Nanobody design against a cyclin-dependent kinase regulatory subunit

A loop tyrosine, flanked in sequence by acidic residues, marks this site on the eukaryotic cyclin-dependent kinase regulatory subunit. The site also takes in strands bearing aromatic and aliphatic side chains, and a second loop with methionine, histidine and proline. All structures and outcomes here come from computer prediction, with no experimental check.

Target sequence: MAHKQIYYSDKYFDEYYEYRHVMLPRELSKQVPKTHLMSEEEWRRLGVQQSLGWVHYMIHEPEPHILLFRRPLPKDQQK

Starting nanobody: QVQLVESGGGLVQPGRSLRLSCAASGYTISRALTAWYRQAPGKQRELVASILGEDRTYYADSVKGRFTISRDNGKNTVYLQMNSLKPEDTAVYYCNVLGPAYWGQGTQVTVSS

Structure prediction before any mutation:
């Protein structure tokens, strides 16, 4: 039951990246490392389901269960 | 390009209020993590408050109950309402978006008797 309410935000953008955040339920938050950014295998193991290319790019220290992701925009979508 | 402009700082007496604004251009702030940090002379920059998604907020213990972060999506602007100001709140206040990527230039807040 620990993973049934994972929230996925809509995407948002800057000139070079698309971004999203994923919020884990409290039960899973204890499994989020505070000392390193997670690999794809690590965050998929927590139950996060999203397409390829997303990178866990920073930790929001007060709320590490909020996972911050980004991936490069294709060059034809960059200004 | 993404730009952040802070305003609303100034010199006030203890116990008074100020409202800081952070106006964004070049992207939509409605979903991004937006935060207020402050830095006093000789100290490291510290997180004061943040807002994420629709209305998820966080406050540092030193400001809980006195400061309120809010967002006006129509104006693409984030606010920090600072009530019951104390001399220890004196600092340059910075707006930040998308983690370390985008920072404003800061607005000075000085609280002195």
């Amino acid at each position: 039951m620990a993973h049934k309410q994972i929230y996925y935000s809509d995407k948002y953008f800057d000139e070079y990246y698309e971004y999203r955040h994923v919020m884990l339920p409290r039960e899973l938050s204890k499994q989020v490392p505070k000392t390193h950014l997670m690999s794809e295998e690590e965050w998929r193991r927590l139950g996060v389901q999203q397409s390829l290319g997303w990178v866990h790019y920073m930790i929001h220290e007060p709320e590490p269960h909020i996972l911050l992701f980004r991936r490069p925009l294709p060059k034809d979508q960059q200004k | 390009q993404v730009q952040l402009v802070e305003s609303g700082g100034g010199l006030v007496q203890p116990g008074r209020s100020l409202r800081l604004s952070c106006a964004a251009s070049g992207y939509t702030i409605s979903r991004a993590l937006t935060a207020w940090y402050r830095q006093a002379p000789g100290k490291q920059r510290e997180l004061v408050a943040s807002i994420l998604g629709e209305d998820r907020t966080y406050y540092a213990d030193s400001v809980k109950g006195r400061f309120t972060i809010s967002r006006d999506n129509g104006k693409n602007t984030v606010y920090l309402q600072m009530n019951s100001l104390k001399p220890e709140d004196t600092a340059v206040y910075y707006c930040n978006v998308l983690g370390p990527a985008y920072w404003g230039q800061g607005t000075q807040v000085t609280v002195s008797s």

Numbering runs sequentially along each chain rather than by an antibody scheme. Mutations are always in the binder, and the residues it touches belong to the target. Each round is compared with the baseline, the best design so far.

Round 1 makes L33V, L98K, G99D and P100V. Leu33 in CDR1 rests on His60. In CDR3, Leu98 lies against Tyr12 and Tyr19, while Gly99 and Pro100 graze Met58. The modelled interface deteriorates sharply, and no reliable pose emerges. Placing charges against aromatic and methionine side chains may be costly, since they must shed water to fit.

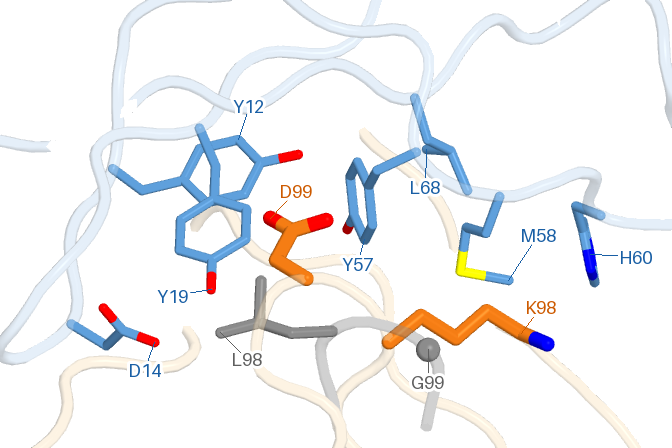
G99D and L98K overlaid on the baseline pose near Tyr12, Tyr19 and Met58, with old side chains gray, new ones orange and target residues blue. Each close-up shows one of several predicted models, with close polar atoms joined by dashes; some don't hold up in repeat predictions, and the text doesn't count them.

Round 2 combines R31G, T34V, E54D and L98I. Arg31 in CDR1 touches Tyr12 and forms a salt bridge with Asp10, Leu98 meets Tyr12 and Tyr19, and Thr34 and Glu54 have no stable partner. The variant scores below the baseline. Its placement is uncertain, but losing the whole side chain at 31 is a plausible cause.

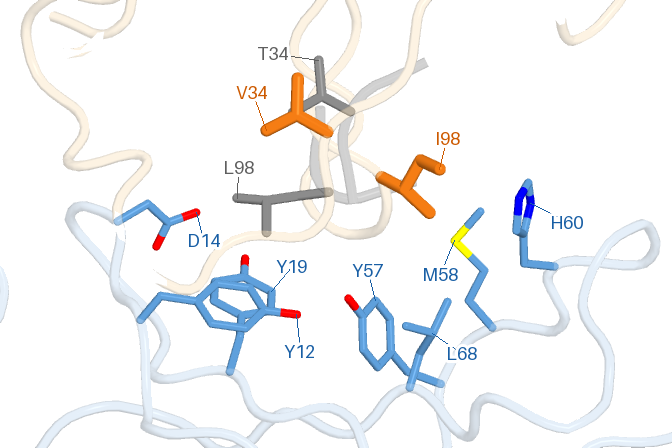
L98I and T34V with target Tyr12, Tyr19 and Met58.

Round 3 brings Y27D, L52Q and G53S. Tyr27 in CDR1 brushes Phe13. In CDR2, Leu52 sits against His21 and Ile66, and Gly53 just reaches His21. This design scores far below the baseline, without a dependable pose. Glutamine may be too polar for the strand surface, and aspartate could be repelled by the acidic loop.

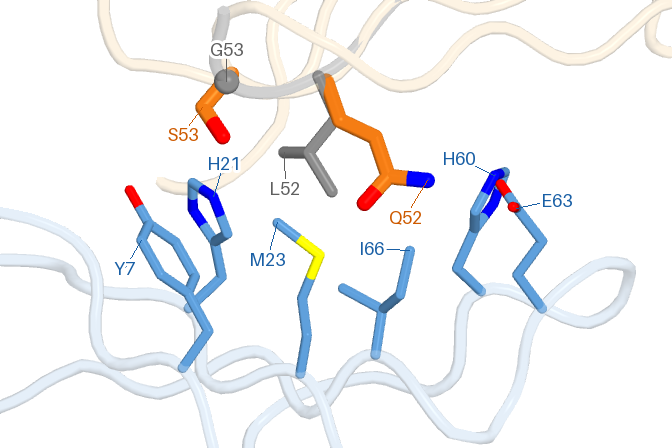
L52Q and G53S overlaid on the baseline pose near His21 and Ile66.

In round 4 the mutations are R31Y, A32I, S50Y and L98V. Arg31, Ala32 and Leu98 all touch Tyr12, and Ser50 in CDR2 hydrogen-bonds to His60. The modelled interface deteriorates greatly. No convincing pose shows why, though tyrosine could be too large for the serine's place.

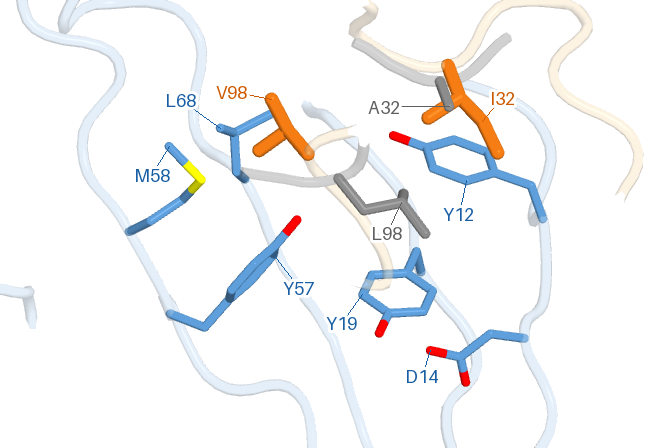
L98V and A32I overlaid on the baseline pose near Tyr12 and Tyr19.

Round 5 tests L52S, Y58R, P100G and Y102L. Leu52 covers His21 and Ile66, Tyr58 in CDR2 leans on Pro62, Pro100 skims Met58, and Tyr102 in CDR3 hydrogen-bonds to Asp14. The result scores well below the baseline and finds no clear pose. Stripping packing surface from both 52 and 58 may leave CDR2 poorly seated.

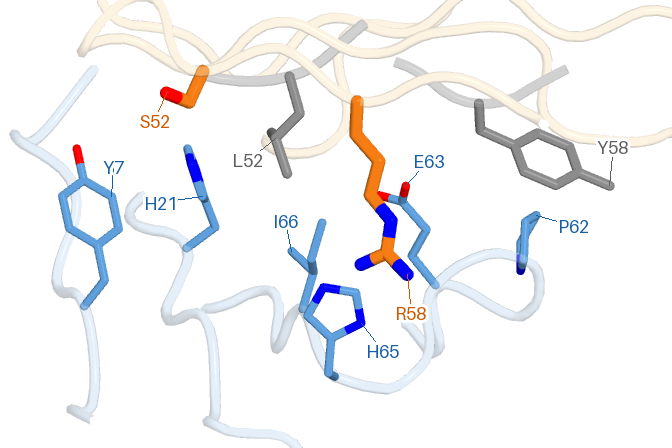
L52S and Y58R with target His21, Pro62 and Ile66.

Round 6 introduces A32F, L52N and R56K. Ala32 touches Tyr12, and Leu52 touches His21 and Ile66. Arg56 in CDR2 pairs with Glu63, hydrogen-bonds to His65 and lies along Ile66. Again the modelled interface deteriorates badly, leaving the pose unresolved. Asparagine, like glutamine and serine, may be a poor match for Ile66, although none is tested alone.

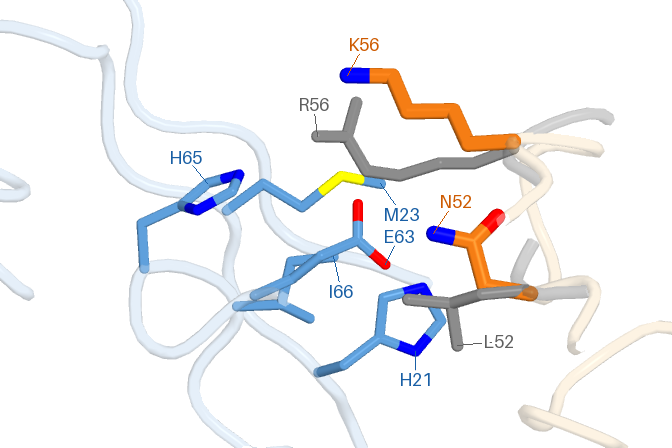
R56K and L52N overlaid on the baseline pose near His21, Glu63 and Ile66.

Round 7 makes R31F, A32L, L52I and R56I. Arg31 and Arg56 hold salt bridges to Asp10 and Glu63, Ala32 touches Tyr12, and Leu52 meets His21 and Ile66. The modelled interface improves greatly, and all four mutations enter the baseline.

Phe31 lies on Tyr12, Leu32 spans Tyr12 and Tyr19, Ile52 adds Leu68 to His21 and Ile66, and Ile56 rests on His21. Binder Tyr27 and Thr28 gain hydrogen bonds to Asp14 and Glu15 respectively, while Leu98 leaves Tyr12 and Tyr102 loses its bond to Asp14. Burying nonpolar surface seems to outweigh the lost salt bridges, perhaps because water weakens exposed ion pairs. The credit belongs to the set.

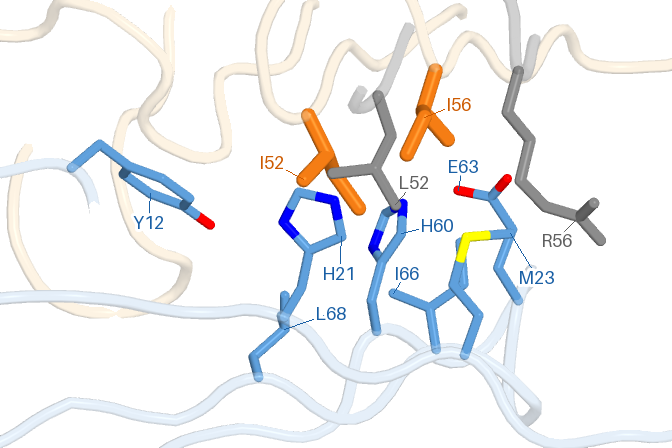
L52I and R56I with target His21, Met23, Ile66 and Leu68.

Round 8 applies L32S, L33N and T57N. Leu32 covers Tyr12 and Tyr19, Leu33 now touches Met58 and His60, and Thr57 in CDR2 grazes Glu63. The variant scores far below the baseline, with no trustworthy pose. Smaller polar side chains probably cannot replace the leucines' nonpolar packing.

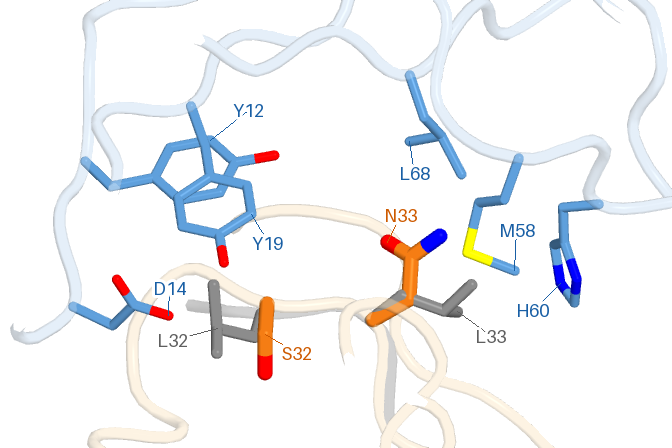
L33N and L32S overlaid on the baseline pose near Tyr12, Tyr19 and His60.

Round 9 tries Y27K, G99A and P100H. Tyr27 lies against Asp14 and hydrogen-bonds to it, Gly99 hardly reaches Met58, and Pro100 has no lasting contact. The design scores above the baseline and replaces it, carrying all three mutations forward.

Lys27 forms a salt bridge with Asp14. Ala99 settles against Met58, as does Leu98, which leaves Tyr19. His100 finds no steady partner. A complementary charge and an added methyl group are both plausible contributors.

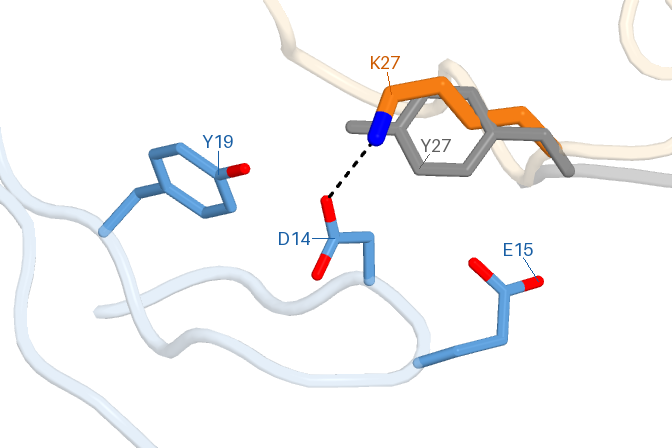
Y27K with target Asp14, Glu15 and Tyr19.

Round 10 consists of K27R, L32F, S50Q and Y58K. Lys27 pairs with Asp14, Leu32 spans Tyr12 and Tyr19, Ser50 bonds to His60, and Tyr58 lies over Pro62 and Glu63. The modelled interface deteriorates steeply and the pose becomes uncertain. Arginine preserves the charge, so extra bulk at 32 or 50, or the lost ring at 58, seems the likelier cause.

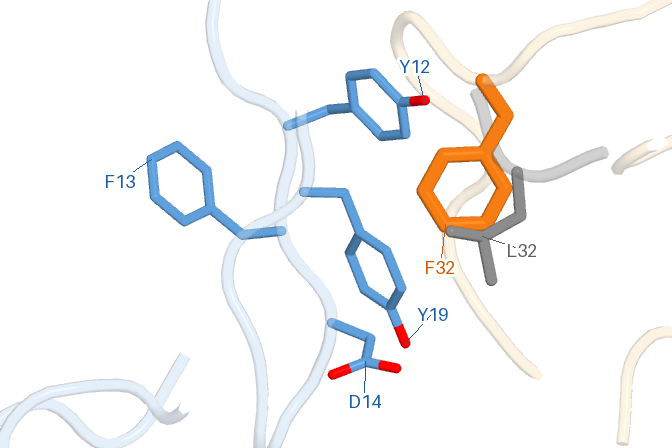
L32F with target Tyr12, Phe13 and Tyr19.

Round 11 makes K27Y, L33I, I52L and L98I. Lys27 pairs with Asp14, Leu33 touches His60, Ile52 contacts His21, Ile66 and Leu68, and Leu98 sits on Tyr57 and Met58. The outcome scores far below the baseline, lacking a credible pose. Besides the lost charge, shape may matter, since isoleucine branches nearer the backbone than leucine.

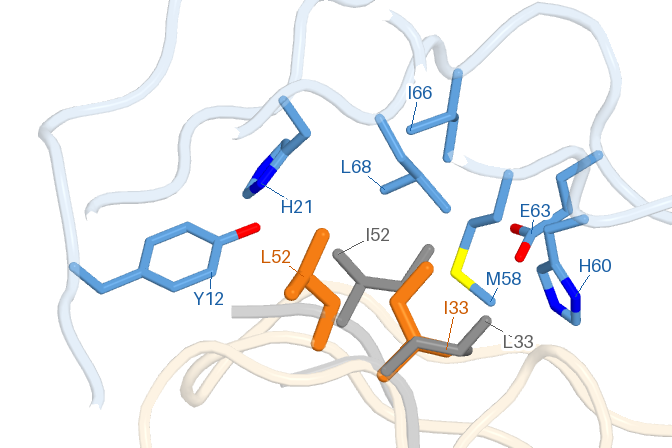
I52L and L33I overlaid on the baseline pose near His21, His60 and Leu68.

Round 12 restores starting residues with K27Y, I52L and I56R. These replace the lysine at Asp14, the isoleucine reaching Leu68, and Ile56, now against His21 and Met23. The modelled interface deteriorates severely, with no settled pose. Phe31 and Leu32 apparently cannot sustain the earlier gains without at least some of these residues.

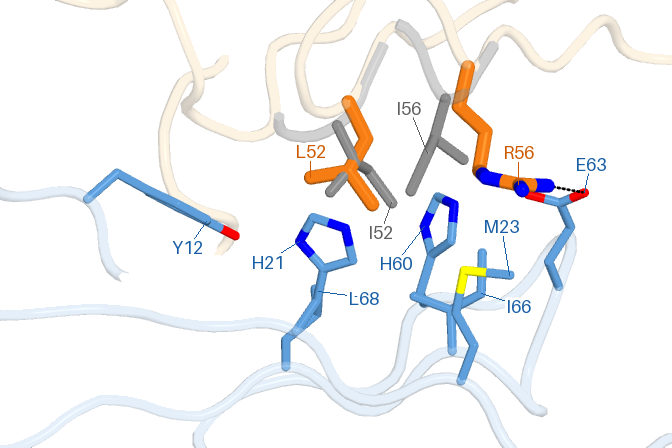
I52L and I56R with target His21, Met23 and Leu68.

Round 13 combines S30G, G53P and Y58R. Ser30 in CDR1 brushes Tyr12, Gly53 brushes His21, and Tyr58 covers Pro62 and Glu63. It scores far below the baseline and cannot be placed reliably. Proline may distort CDR2, and arginine lacks the aromatic ring that suits Pro62.

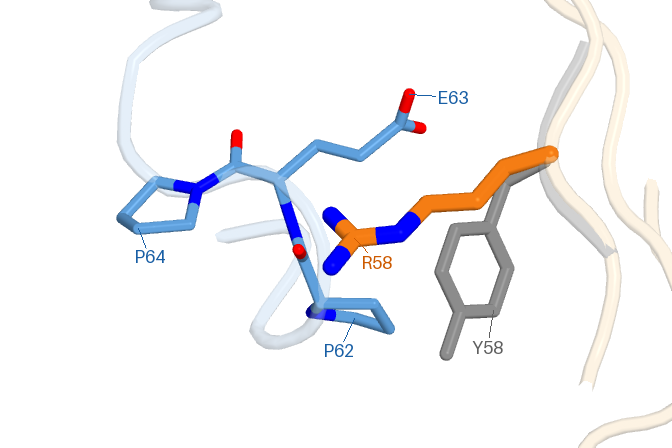
Y58R overlaid on the baseline pose near Pro62 and Glu63.

Round 14 brings D55G, I56Q, Y58H and A99G. Asp55 in CDR2 has no regular partner, Ile56 touches His21 and Met23, Tyr58 touches Pro62 and Glu63, and Ala99 touches Met58. The modelled interface deteriorates substantially.

Gln56 hydrogen-bonds to Tyr7 instead, His58 keeps only Glu63, and Gly99 scarcely meets Met58, while Gly55 stays out of contact. Ile52 loses Ile66 and Leu68, Ser50 switches from His60 to Glu63, and binder Glu54 approaches the like-charged Asp10. The new hydrogen bonds seem a poor exchange for the lost packing.

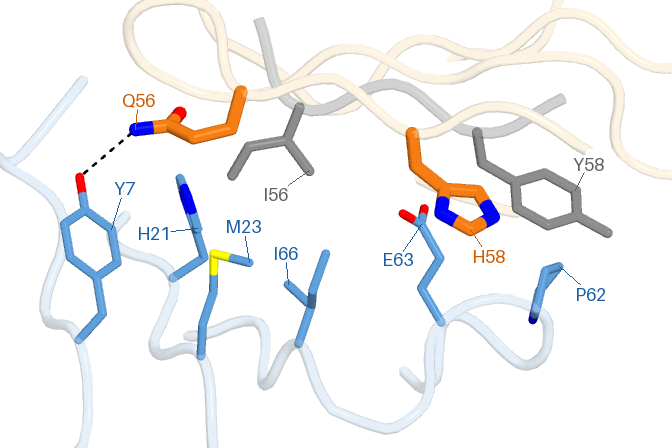
I56Q and Y58H with target Tyr7, His21, Pro62 and Glu63.

Round 15 tests F31Y, G53S and L98Y. Phe31 lies on Tyr12, Gly53 skims His21, and Leu98 rests on Tyr57 and Met58. The variant scores well below the baseline. With no firm pose the cause stays open, though each mutation adds a hydroxyl that may be awkward to bury.

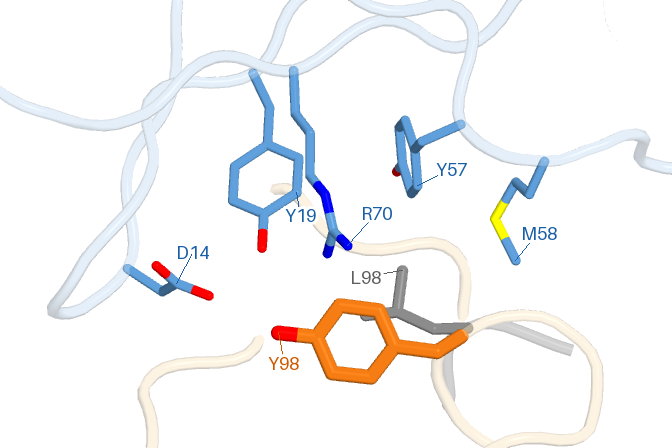
L98Y overlaid on the baseline pose near Tyr57 and Met58.

Round 16 makes T28S, L33A, I56A and Y58L. Thr28 in CDR1 bonds to Glu15 through backbone and side chain, Leu33 touches His60, Ile56 meets His21 and Met23, and Tyr58 covers Pro62 and Glu63. The modelled interface deteriorates heavily, and no pose is well supported. Every side chain shrinks, which probably removes too much contact surface.

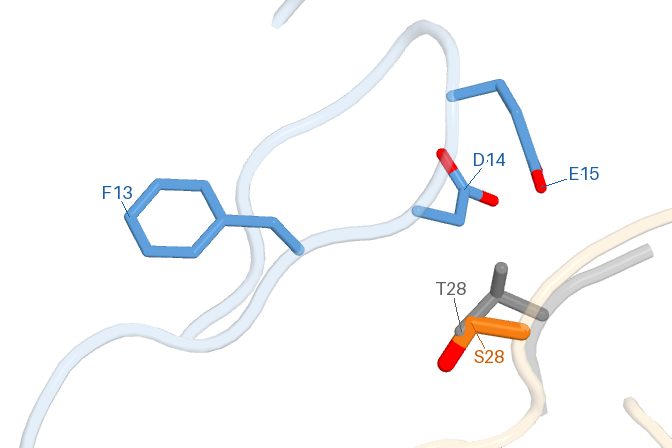
T28S overlaid on the baseline pose near Asp14 and Glu15.

The best design is that of round 9, carrying Y27K, R31F, A32L, L52I, R56I, G99A and P100H. It scores far above the start, though its predicted interface is only moderately confident.

Final nanobody: QVQLVESGGGLVQPGRSLRLSCAASGKTISFLLTAWYRQAPGKQRELVASIIGEDITYYADSVKGRFTISRDNGKNTVYLQMNSLKPEDTAVYYCNVLAHAYWGQGTQVTVSS

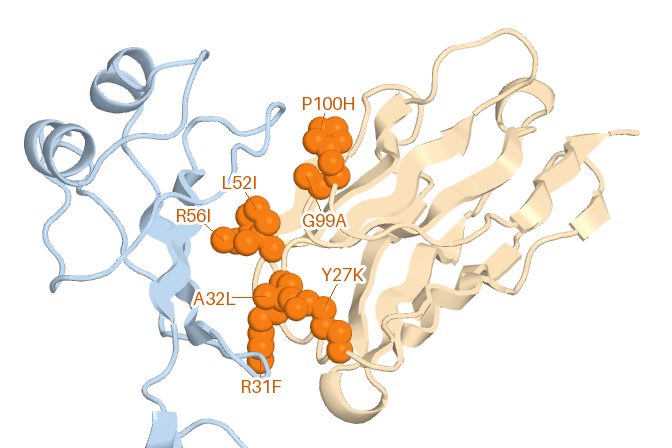
The final complex, with the target pale blue, the binder pale orange and side chains that differ from the start as orange spheres.

The predictions favor a largely nonpolar binding face. In CDR1, that means phenylalanine at 31 and leucine at 32 over target Tyr12 and Tyr19, with leucine at 33 on His60. In CDR2, they favor isoleucine at 52 against His21, Ile66 and Leu68, and at 56 against His21 and Met23. Binder Tyr58 and framework Leu47 cover Pro62, while Leu98 and Ala99 in CDR3 cover Met58. Polar residues fit where they have specific partners: binder Lys27 with Asp14, Thr28 with Glu15, and the small Ser50 with His60.

The predictions disfavor polar replacements at 32, 33, 52 and 56, larger side chains at 50, loss of the tyrosine at 58, and every tested change to Leu33, Gly53 or Leu98. Because mutations always come in groups, these preferences are inferences from combinations, and any one position may tolerate more than it appears to.